# Minibinder changes against a DUF4332 domain-containing protein from Cyanophyceae

Target sequence: MANFPIHQLPGISEPQAQALANLGLATTEHLRRQGKSVAQRQALAQTLAVPDRYVAKWVVLAELASLPSVGCTYNGLLLHAGVISIAQLAETATSTLYTRIKRLHVKNMQRADLCPSPDQVSTWIQQAKQAKR

Starting binder: SVSEDLVFYFLRMLKKLIKKLPGKARKKLMKKHRKLVEEALDEGADFEEIVKKIRKVTNKAVKALQ

Modelled complex:
């Protein structure tokens, strides 16, 4: 399972990343462990003075980042393609996910050449299946 | 509201487009991208507006070096 410094999470601010680090949550693995339950996420959100949904999103991003082929490069894309867990990713068809990410890419980049290939999407899904064991 | 994680993803993709720029120019552009995103999020700009602004700045910088 891959592990990243917390400041690499997409969309996290420098003050937010520092605040997490000060609580001992300096890596994505730390955040996954300490944000598993609703109660844990609510406590973190209260301590950080952010809405609960911010912490919930960071925990999802940290979980997705634990797949080496996803990392912090693709976790944000997967979230916006509707993937909120490794378990859900493992059960998603390659063609379904590829269609969703291609639409996001074309809409936002107005080019398709940077879109991850179906082979890359299949790799994400296979790693998710392996991680469920 | 604006999805910061998706903006960050597309910023990484735009970084791939600028990787052929000289390292000094590339670093300067990446700093400008970050600042533009932060300012736009503070102003409540939506995701498409942020991506459009960043594409414009990136295209201008690449053209200026050619």
């Amino acid at each position: 399972m891959a592990n990243f410094p917390i400041h690499q999470l997409p969309g996290i601010s420098e003050p937010q990343a520092q605040a997490l680090a000060n609580l001992g949550l300096a890596t994505t693995e730390h955040l996954r462990r300490q944000g598993k339950s609703v109660a844990q996420r609510q406590a973190l959100a209260q301590t950080l003075a952010v809405p609960d949904r911010y912490v919930a999103k960071w925990v999802v991003l940290a979980e997705l980042a634990s797949l080496p082929s996803v990392g912090c490069t693709y976790n944000g894309l997967l979230l916006h393609a509707g993937v909120i867990s490794i378990a859900q990713l493992a059960e998603t068809a390659t063609s379904t996910l590829y269609t969703r990410i291609k639409r996001l890419h074309v809409k936002n980049m107005q080019r398709a050449d940077l879109c991850p290939s179906p082979d890359q999407v299949s790799t994400w899904i296979q790693q998710a299946k392996q991680a469920k064991r | 509201s604006v999805s910061e994680d998706l903006v960050f993803y597309f910023l990484r993709m735009l970084k791939k487009l600028i990787k052929k720029l000289p390292g000094k120019a590339r670093k300067k552009l990446m700093k400008k991208h970050r600042k533009l995103v932060e300012e736009a999020l503070d102003e409540g700009a939506d995701f498409e507006e942020i991506v459009k602004k960043i594409r414009k700045v990136t295209n201008k910088a690449v053209k200026a070096l050619q």

All structures and outcomes below were predicted by modelling, and none was checked experimentally.

## The binder's first helix

Candidate 1 changed aspartate 5 to serine and gave a large predicted gain. The starting design had no reliable pose, whereas binder Ser5 lay against target Pro10 and Leu61 and hydrogen-bonded to His80. A short, charged side chain may have been costly in this partly nonpolar site. This candidate became the current lead.

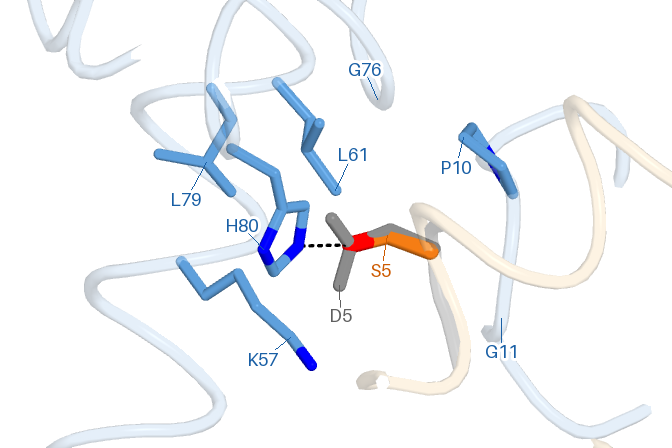
Aspartate 5 to serine near target Pro10, Leu61 and His80, with the old side chain gray, the new one orange and target residues blue. Here and below, any dashes link polar atoms that lie close in one sampled model; the text follows the consensus of the predictions, so the two can differ.

Candidate 2 changed serine 3 to asparagine and tyrosine 9 to threonine. It greatly underperformed the current lead in silico and could not be placed reliably. Binder Ser3 had hydrogen-bonded to target His80, while the tyrosine had touched target Tyr74 and Leu77 and hydrogen-bonded to His105, a span probably beyond threonine's reach.

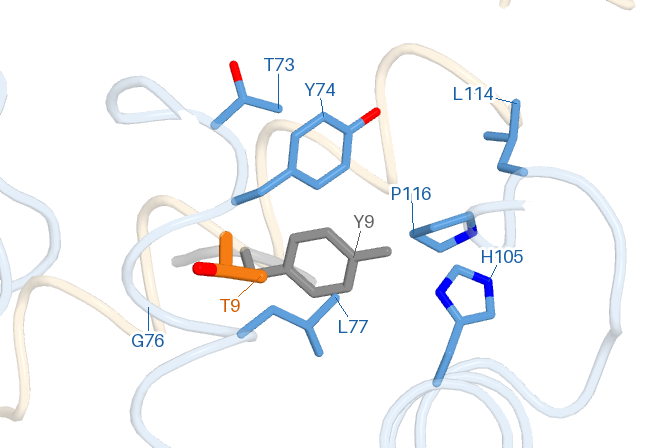
Tyrosine 9 to threonine, overlaid on the earlier pose, near target Tyr74, Leu77 and His105.

Changing leucine 14 to isoleucine and lysine 20 to aspartate produced a large predicted loss in candidate 3. Binder Leu14 had rested on target Met109, and the lysine had grazed target Leu114. The binder adopted another pose, in which neither replacement made a lasting contact.

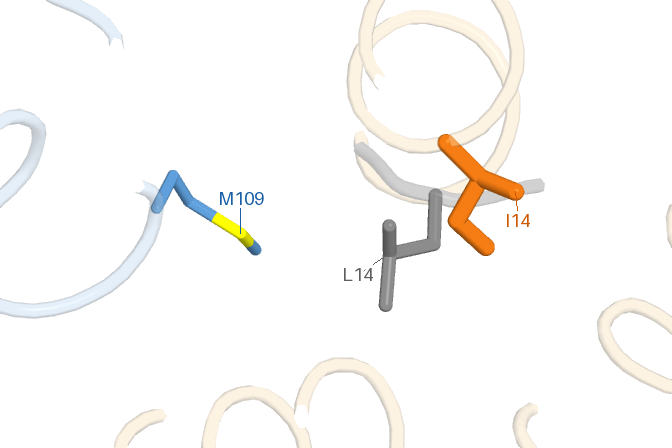
Leucine 14 to isoleucine beside target Met109.

Candidate 4 changed tyrosine 9 to methionine, phenylalanine 10 to asparagine and arginine 12 to leucine. The predicted effect was strongly negative, with no dependable pose. The changes removed the tyrosine's hydrogen bond, the phenylalanine ring lying against target Leu104, His105, Asn108 and Met109, and the arginine touching target Thr73. Their separate costs were unresolved.

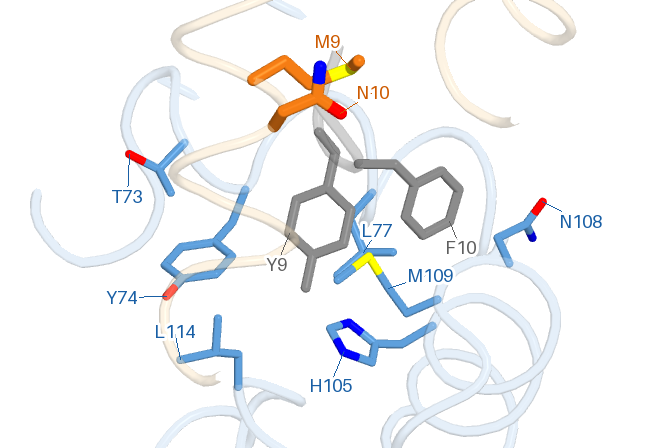
Tyrosine 9 to methionine and phenylalanine 10 to asparagine, overlaid on the earlier pose, near target Tyr74, His105 and Met109.

In candidate 5, lysine 16 to glutamine alone caused a large predicted loss. The lysine had only brushed target Tyr74 and Leu114, and glutamine made no persistent contact. Such light contacts did not explain the size of the effect.

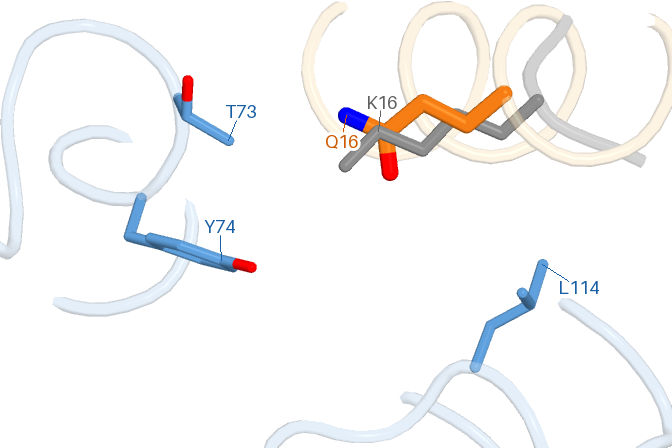
Lysine 16 to glutamine near target Thr73, Tyr74 and Leu114.

## Helices 1 and 3 around target Pro10 and Met109

Candidate 6, arginine 55 to phenylalanine in helix 3, underperformed in silico. The ring still met target Met109 but lacked the arginine's contact with target Gln110 and its hydrogen bond to the Asn108 backbone. Binder Lys20 also approached the like-charged target Arg111. This site appeared to suit a flexible hydrogen-bond donor.

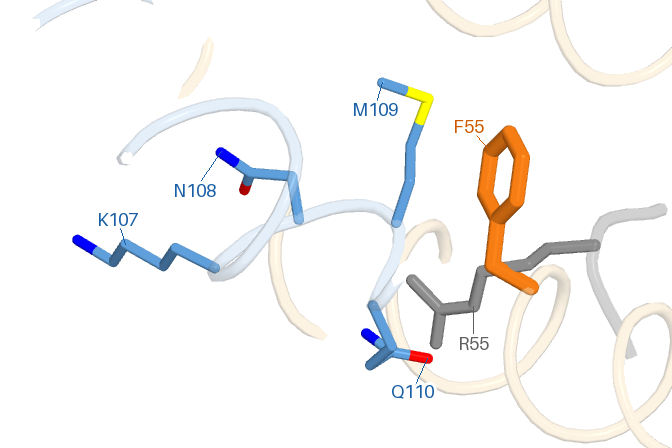
Arginine 55 to phenylalanine beside target Asn108, Met109 and Gln110.

Candidate 7 changed serine 5 to glutamate, phenylalanine 8 to isoleucine and methionine 13 to isoleucine, for a large predicted gain. Binder Glu5 kept the hydrogen bond to target His80 and formed a salt bridge with Lys57, perhaps reaching where aspartate could not. Binder Ile8 touched target Pro10 but no longer Gly11, and position 13 traded target Met109 for a faint contact with Tyr74. No single change could be credited, and all were carried into the current lead.

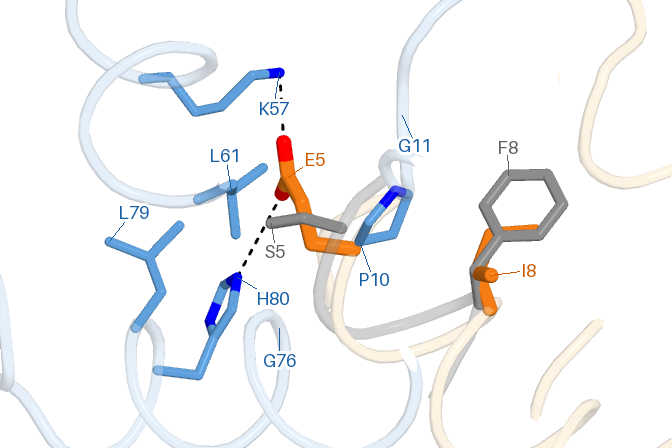
Serine 5 to glutamate and phenylalanine 8 to isoleucine near target Pro10, Lys57 and His80.

With phenylalanine 10 to tryptophan and asparagine 59 to alanine, the predicted effect in candidate 8 was negative. The larger ring added contact with target Leu104 and a hydrogen bond to Asn108. However, alanine gave up the asparagine's hydrogen bond to target Arg111, and binder Glu5 lost its bond to target His80.

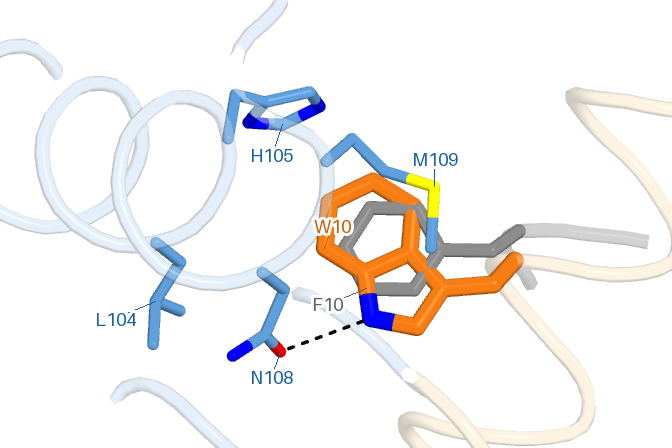
Phenylalanine 10 to tryptophan among target Leu104, His105, Asn108 and Met109.

Candidate 9 changed isoleucine 8 to valine and isoleucine 54 to valine, with a neutral predicted effect. The valines still touched target Pro10 and Met109, respectively, suggesting that both sites tolerated slightly smaller nonpolar groups. The current lead was kept.

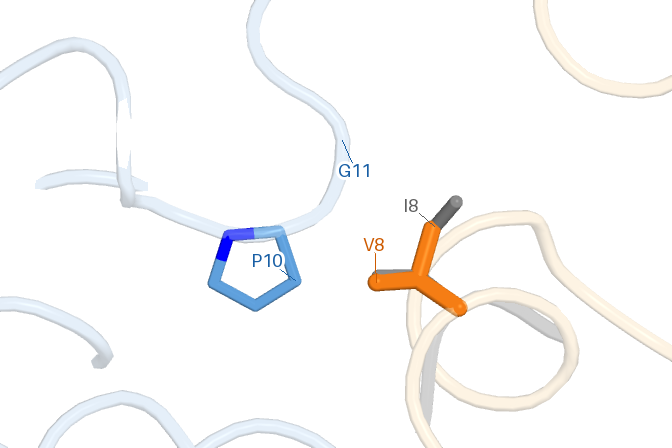
Isoleucine 8 to valine beside target Pro10 and Gly11.

Glutamate 5 to aspartate, tyrosine 9 to arginine and isoleucine 13 to asparagine brought a large predicted loss in candidate 10. No reliable pose remained. The changes shortened the acid paired with target Lys57, replaced the ring on target Leu77 with a charged group and made position 13 polar. Any of them could have contributed.

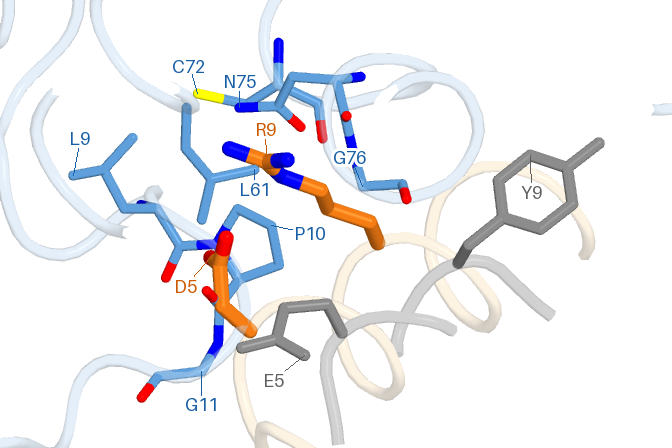
Tyrosine 9 to arginine and glutamate 5 to aspartate, overlaid on the earlier pose, near target Pro10, Leu61 and Gly76.

Candidate 11 changed phenylalanine 10 to tryptophan, lysine 16 to arginine and leucine 17 to lysine, and greatly underperformed in silico. The new residues hydrogen-bonded to target Asn108, Tyr74 and the Leu114 backbone, respectively. Yet binder Glu5 again lost its bond to target His80, and binder Thr58 left target Met109. The added bonds may have come at the expense of overall fit.

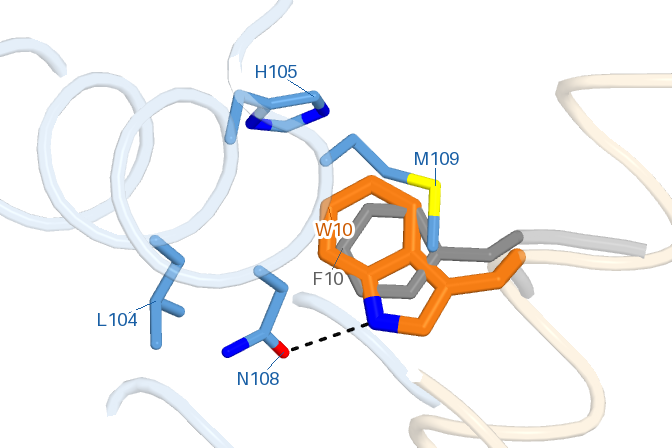
Phenylalanine 10 to tryptophan near target Leu104, His105, Asn108 and Met109.

For candidate 12, isoleucine 54 to tryptophan, the predicted effect was strongly negative. Tryptophan still touched target Met109, but binder Thr58 no longer did. Because valine had been tolerated here, excess bulk was a likely cause.

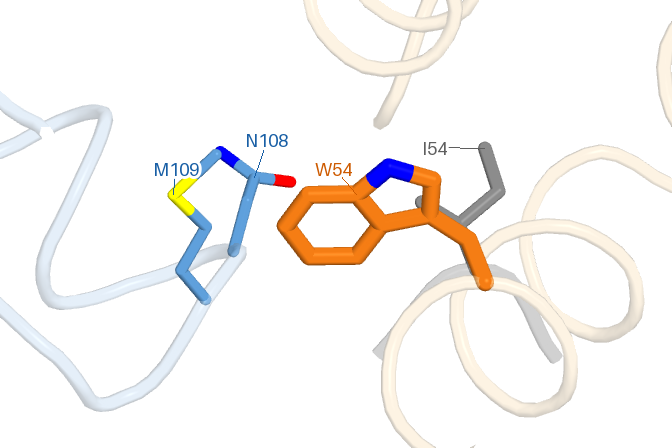
Isoleucine 54 to tryptophan beside target Asn108 and Met109.

Candidate 13 changed isoleucine 8 to phenylalanine and lysine 15 to glutamate, and outperformed the current lead in silico. The restored ring covered target Gly11 as well as Pro10, plausibly because glycine leaves room for a flat group. Binder Glu4 gained a salt bridge to target Lys57, while binder Glu5 traded its hydrogen bond to target His80 for packing there. Position 15 had no lasting contact before or after, although its charge could have mattered. Both changes were carried forward.

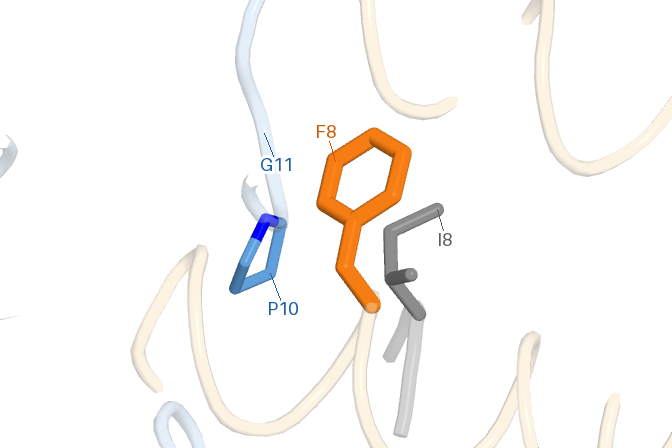
Isoleucine 8 to phenylalanine over target Pro10 and Gly11.

## Helices 1 and 2 around target Gly11, His80 and Leu114

Candidate 14, glutamate 5 to serine, performed about as well as the current lead in silico and was not adopted. Serine gave up the salt bridge to target Lys57 and contacts with Leu79 and His80, but hydrogen-bonded to the target's Gly76 backbone. That bridge thus seemed dispensable, perhaps because binder Glu4 could also pair with the lysine.

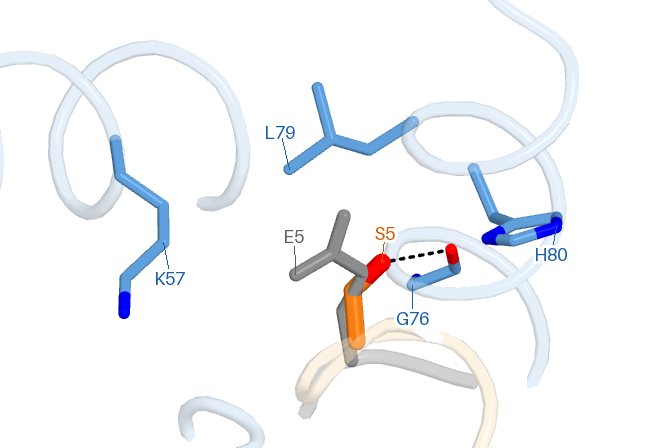
Glutamate 5 to serine near target Lys57, Gly76, Leu79 and His80.

Candidate 15 changed glutamate 5 to histidine, tyrosine 9 to glutamine and leucine 41 to tyrosine. A large predicted loss followed, with no trustworthy pose. The leucine, in helix 2, had touched target Gly11 and Ser13. As in the earlier candidates lacking binder Tyr9, losing that ring was a plausible but unisolated cause.

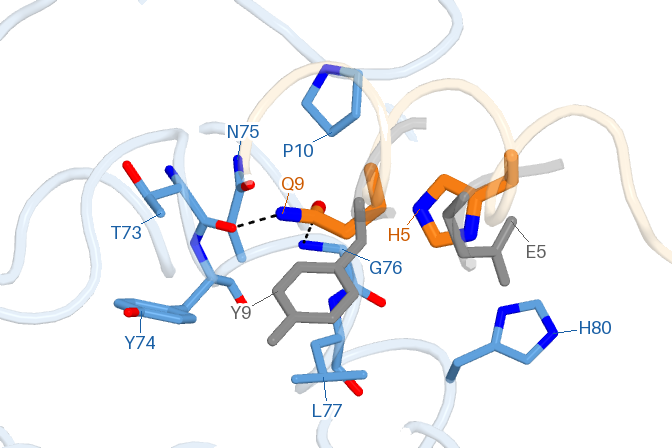
Tyrosine 9 to glutamine and glutamate 5 to histidine, overlaid on the earlier pose, near target Tyr74, Leu77 and His80.

Leucine 6 to glycine, phenylalanine 8 to leucine and leucine 41 to glutamine gave a predicted loss in candidate 16. Glycine only skimmed target His80, where leucine had rested, and may have loosened the helix. Binder Leu8 met target Pro10 without Gly11, and the glutamine made no lasting contact.

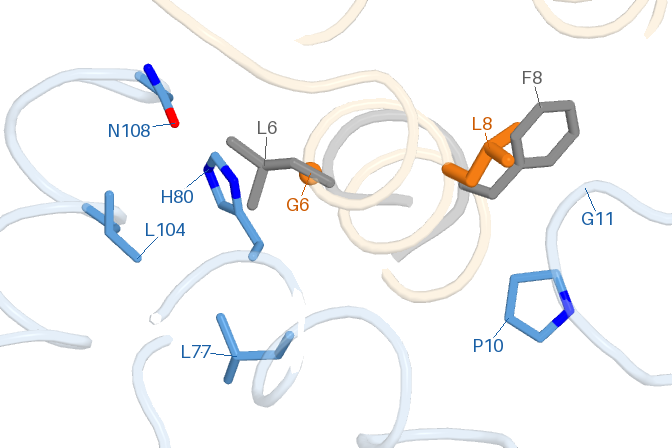
Phenylalanine 8 to leucine and leucine 6 to glycine near target Pro10, Gly11 and His80.

Candidate 17, leucine 17 to alanine, greatly underperformed in silico. A faint contact with target Leu114 disappeared, and binder Ile54 left target Met109. These small differences hardly accounted for the result, so the leucine may also have supported the binder's fold.

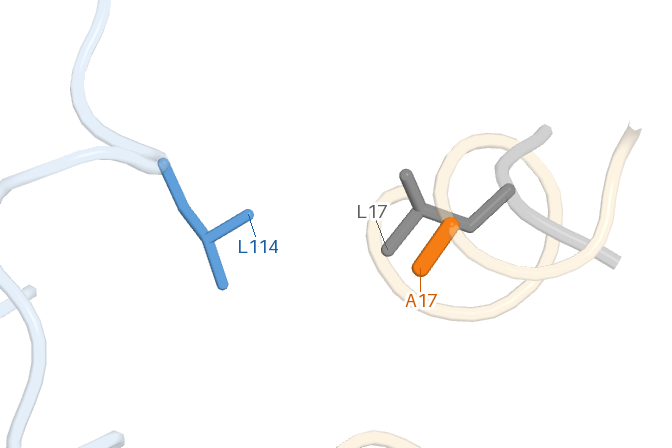
Leucine 17 to alanine near target Leu114.

Candidate 18 changed glutamate 5 to glycine, leucine 6 to valine and isoleucine 13 to valine, and the predicted effect was strongly negative. The pose shifted, bringing binder Val6 onto target Leu77 and binder Val13 onto target His105, Met109 and Leu114. Position 5 lost its salt bridge, and binder Ser3 lost its hydrogen bond to target His80. Glycine and valine both favor helices poorly, which may have contributed.

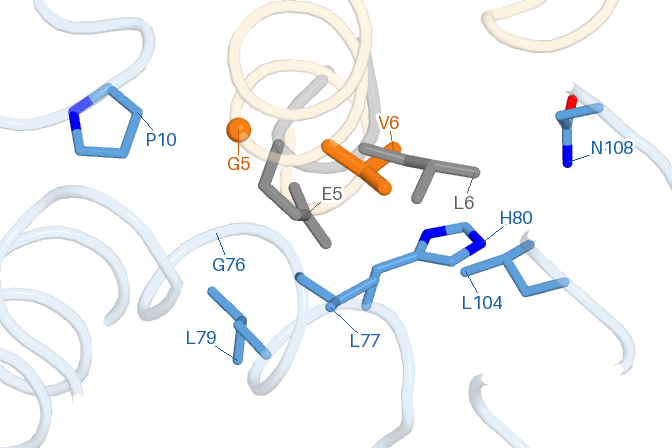
Leucine 6 to valine and glutamate 5 to glycine near target Gly76, Leu77 and His80.

In candidate 19, leucine 41 to serine gave neither a predicted gain nor a loss, and the current lead stayed. Contacts with target Gly11 and Ser13 vanished, suggesting that they had contributed little.

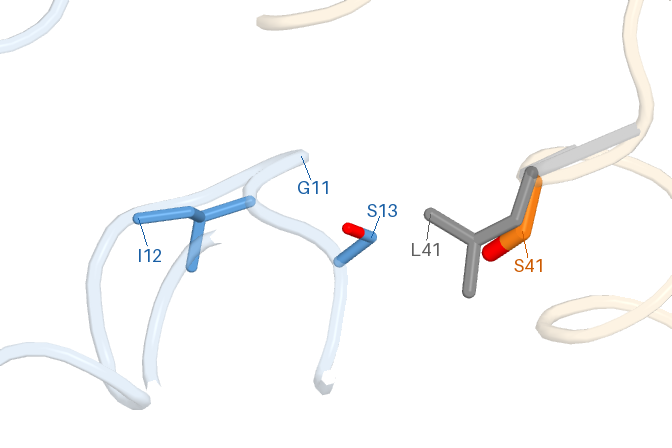
Leucine 41 to serine beside target Gly11, Ile12 and Ser13.

## The interface as a whole

Candidate 13 was the best design overall, with a confidently modelled interface and a large predicted gain over the start. Its net changes were aspartate 5 to glutamate, methionine 13 to isoleucine and lysine 15 to glutamate.

Final binder: SVSEELVFYFLRILEKLIKKLPGKARKKLMKKHRKLVEEALDEGADFEEIVKKIRKVTNKAVKALQ

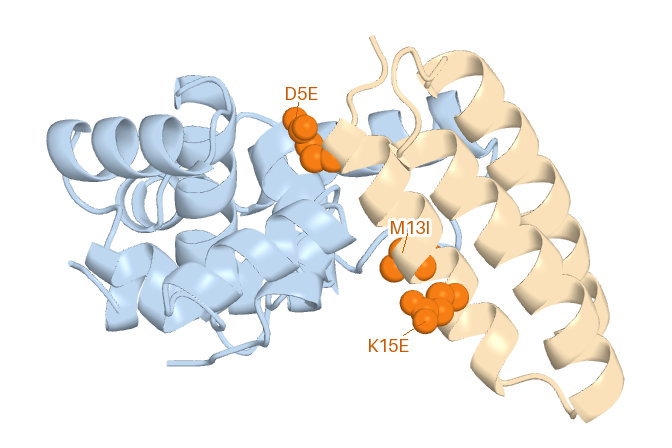
The final complex, with the target pale blue, the binder pale orange and side chains that differ from the start as orange spheres.

The predictions favored a first helix presenting aromatic rings: binder Phe8 over target Pro10 and Gly11, binder Tyr9 against target Tyr74, Leu77 and His105, and binder Phe10 against target His105, Asn108 and Met109. Support for these came from combined changes. Near target Lys57 and His80, they favored glutamate or serine at binder position 5, alongside binder Ser3, Glu4 and Leu6. In helix 3, they favored a compact nonpolar residue at position 54 against target Met109, with hydrogen-bond donors at 55 and probably 59. Binder Lys16 and Leu17 mattered despite light contacts, whereas position 41 tolerated serine.

The predictions argued against aspartate at binder position 5, bulky rings at 54 or 55 and, less directly, replacing binder Tyr9 or introducing tryptophan at 10 or glycine in the first helix.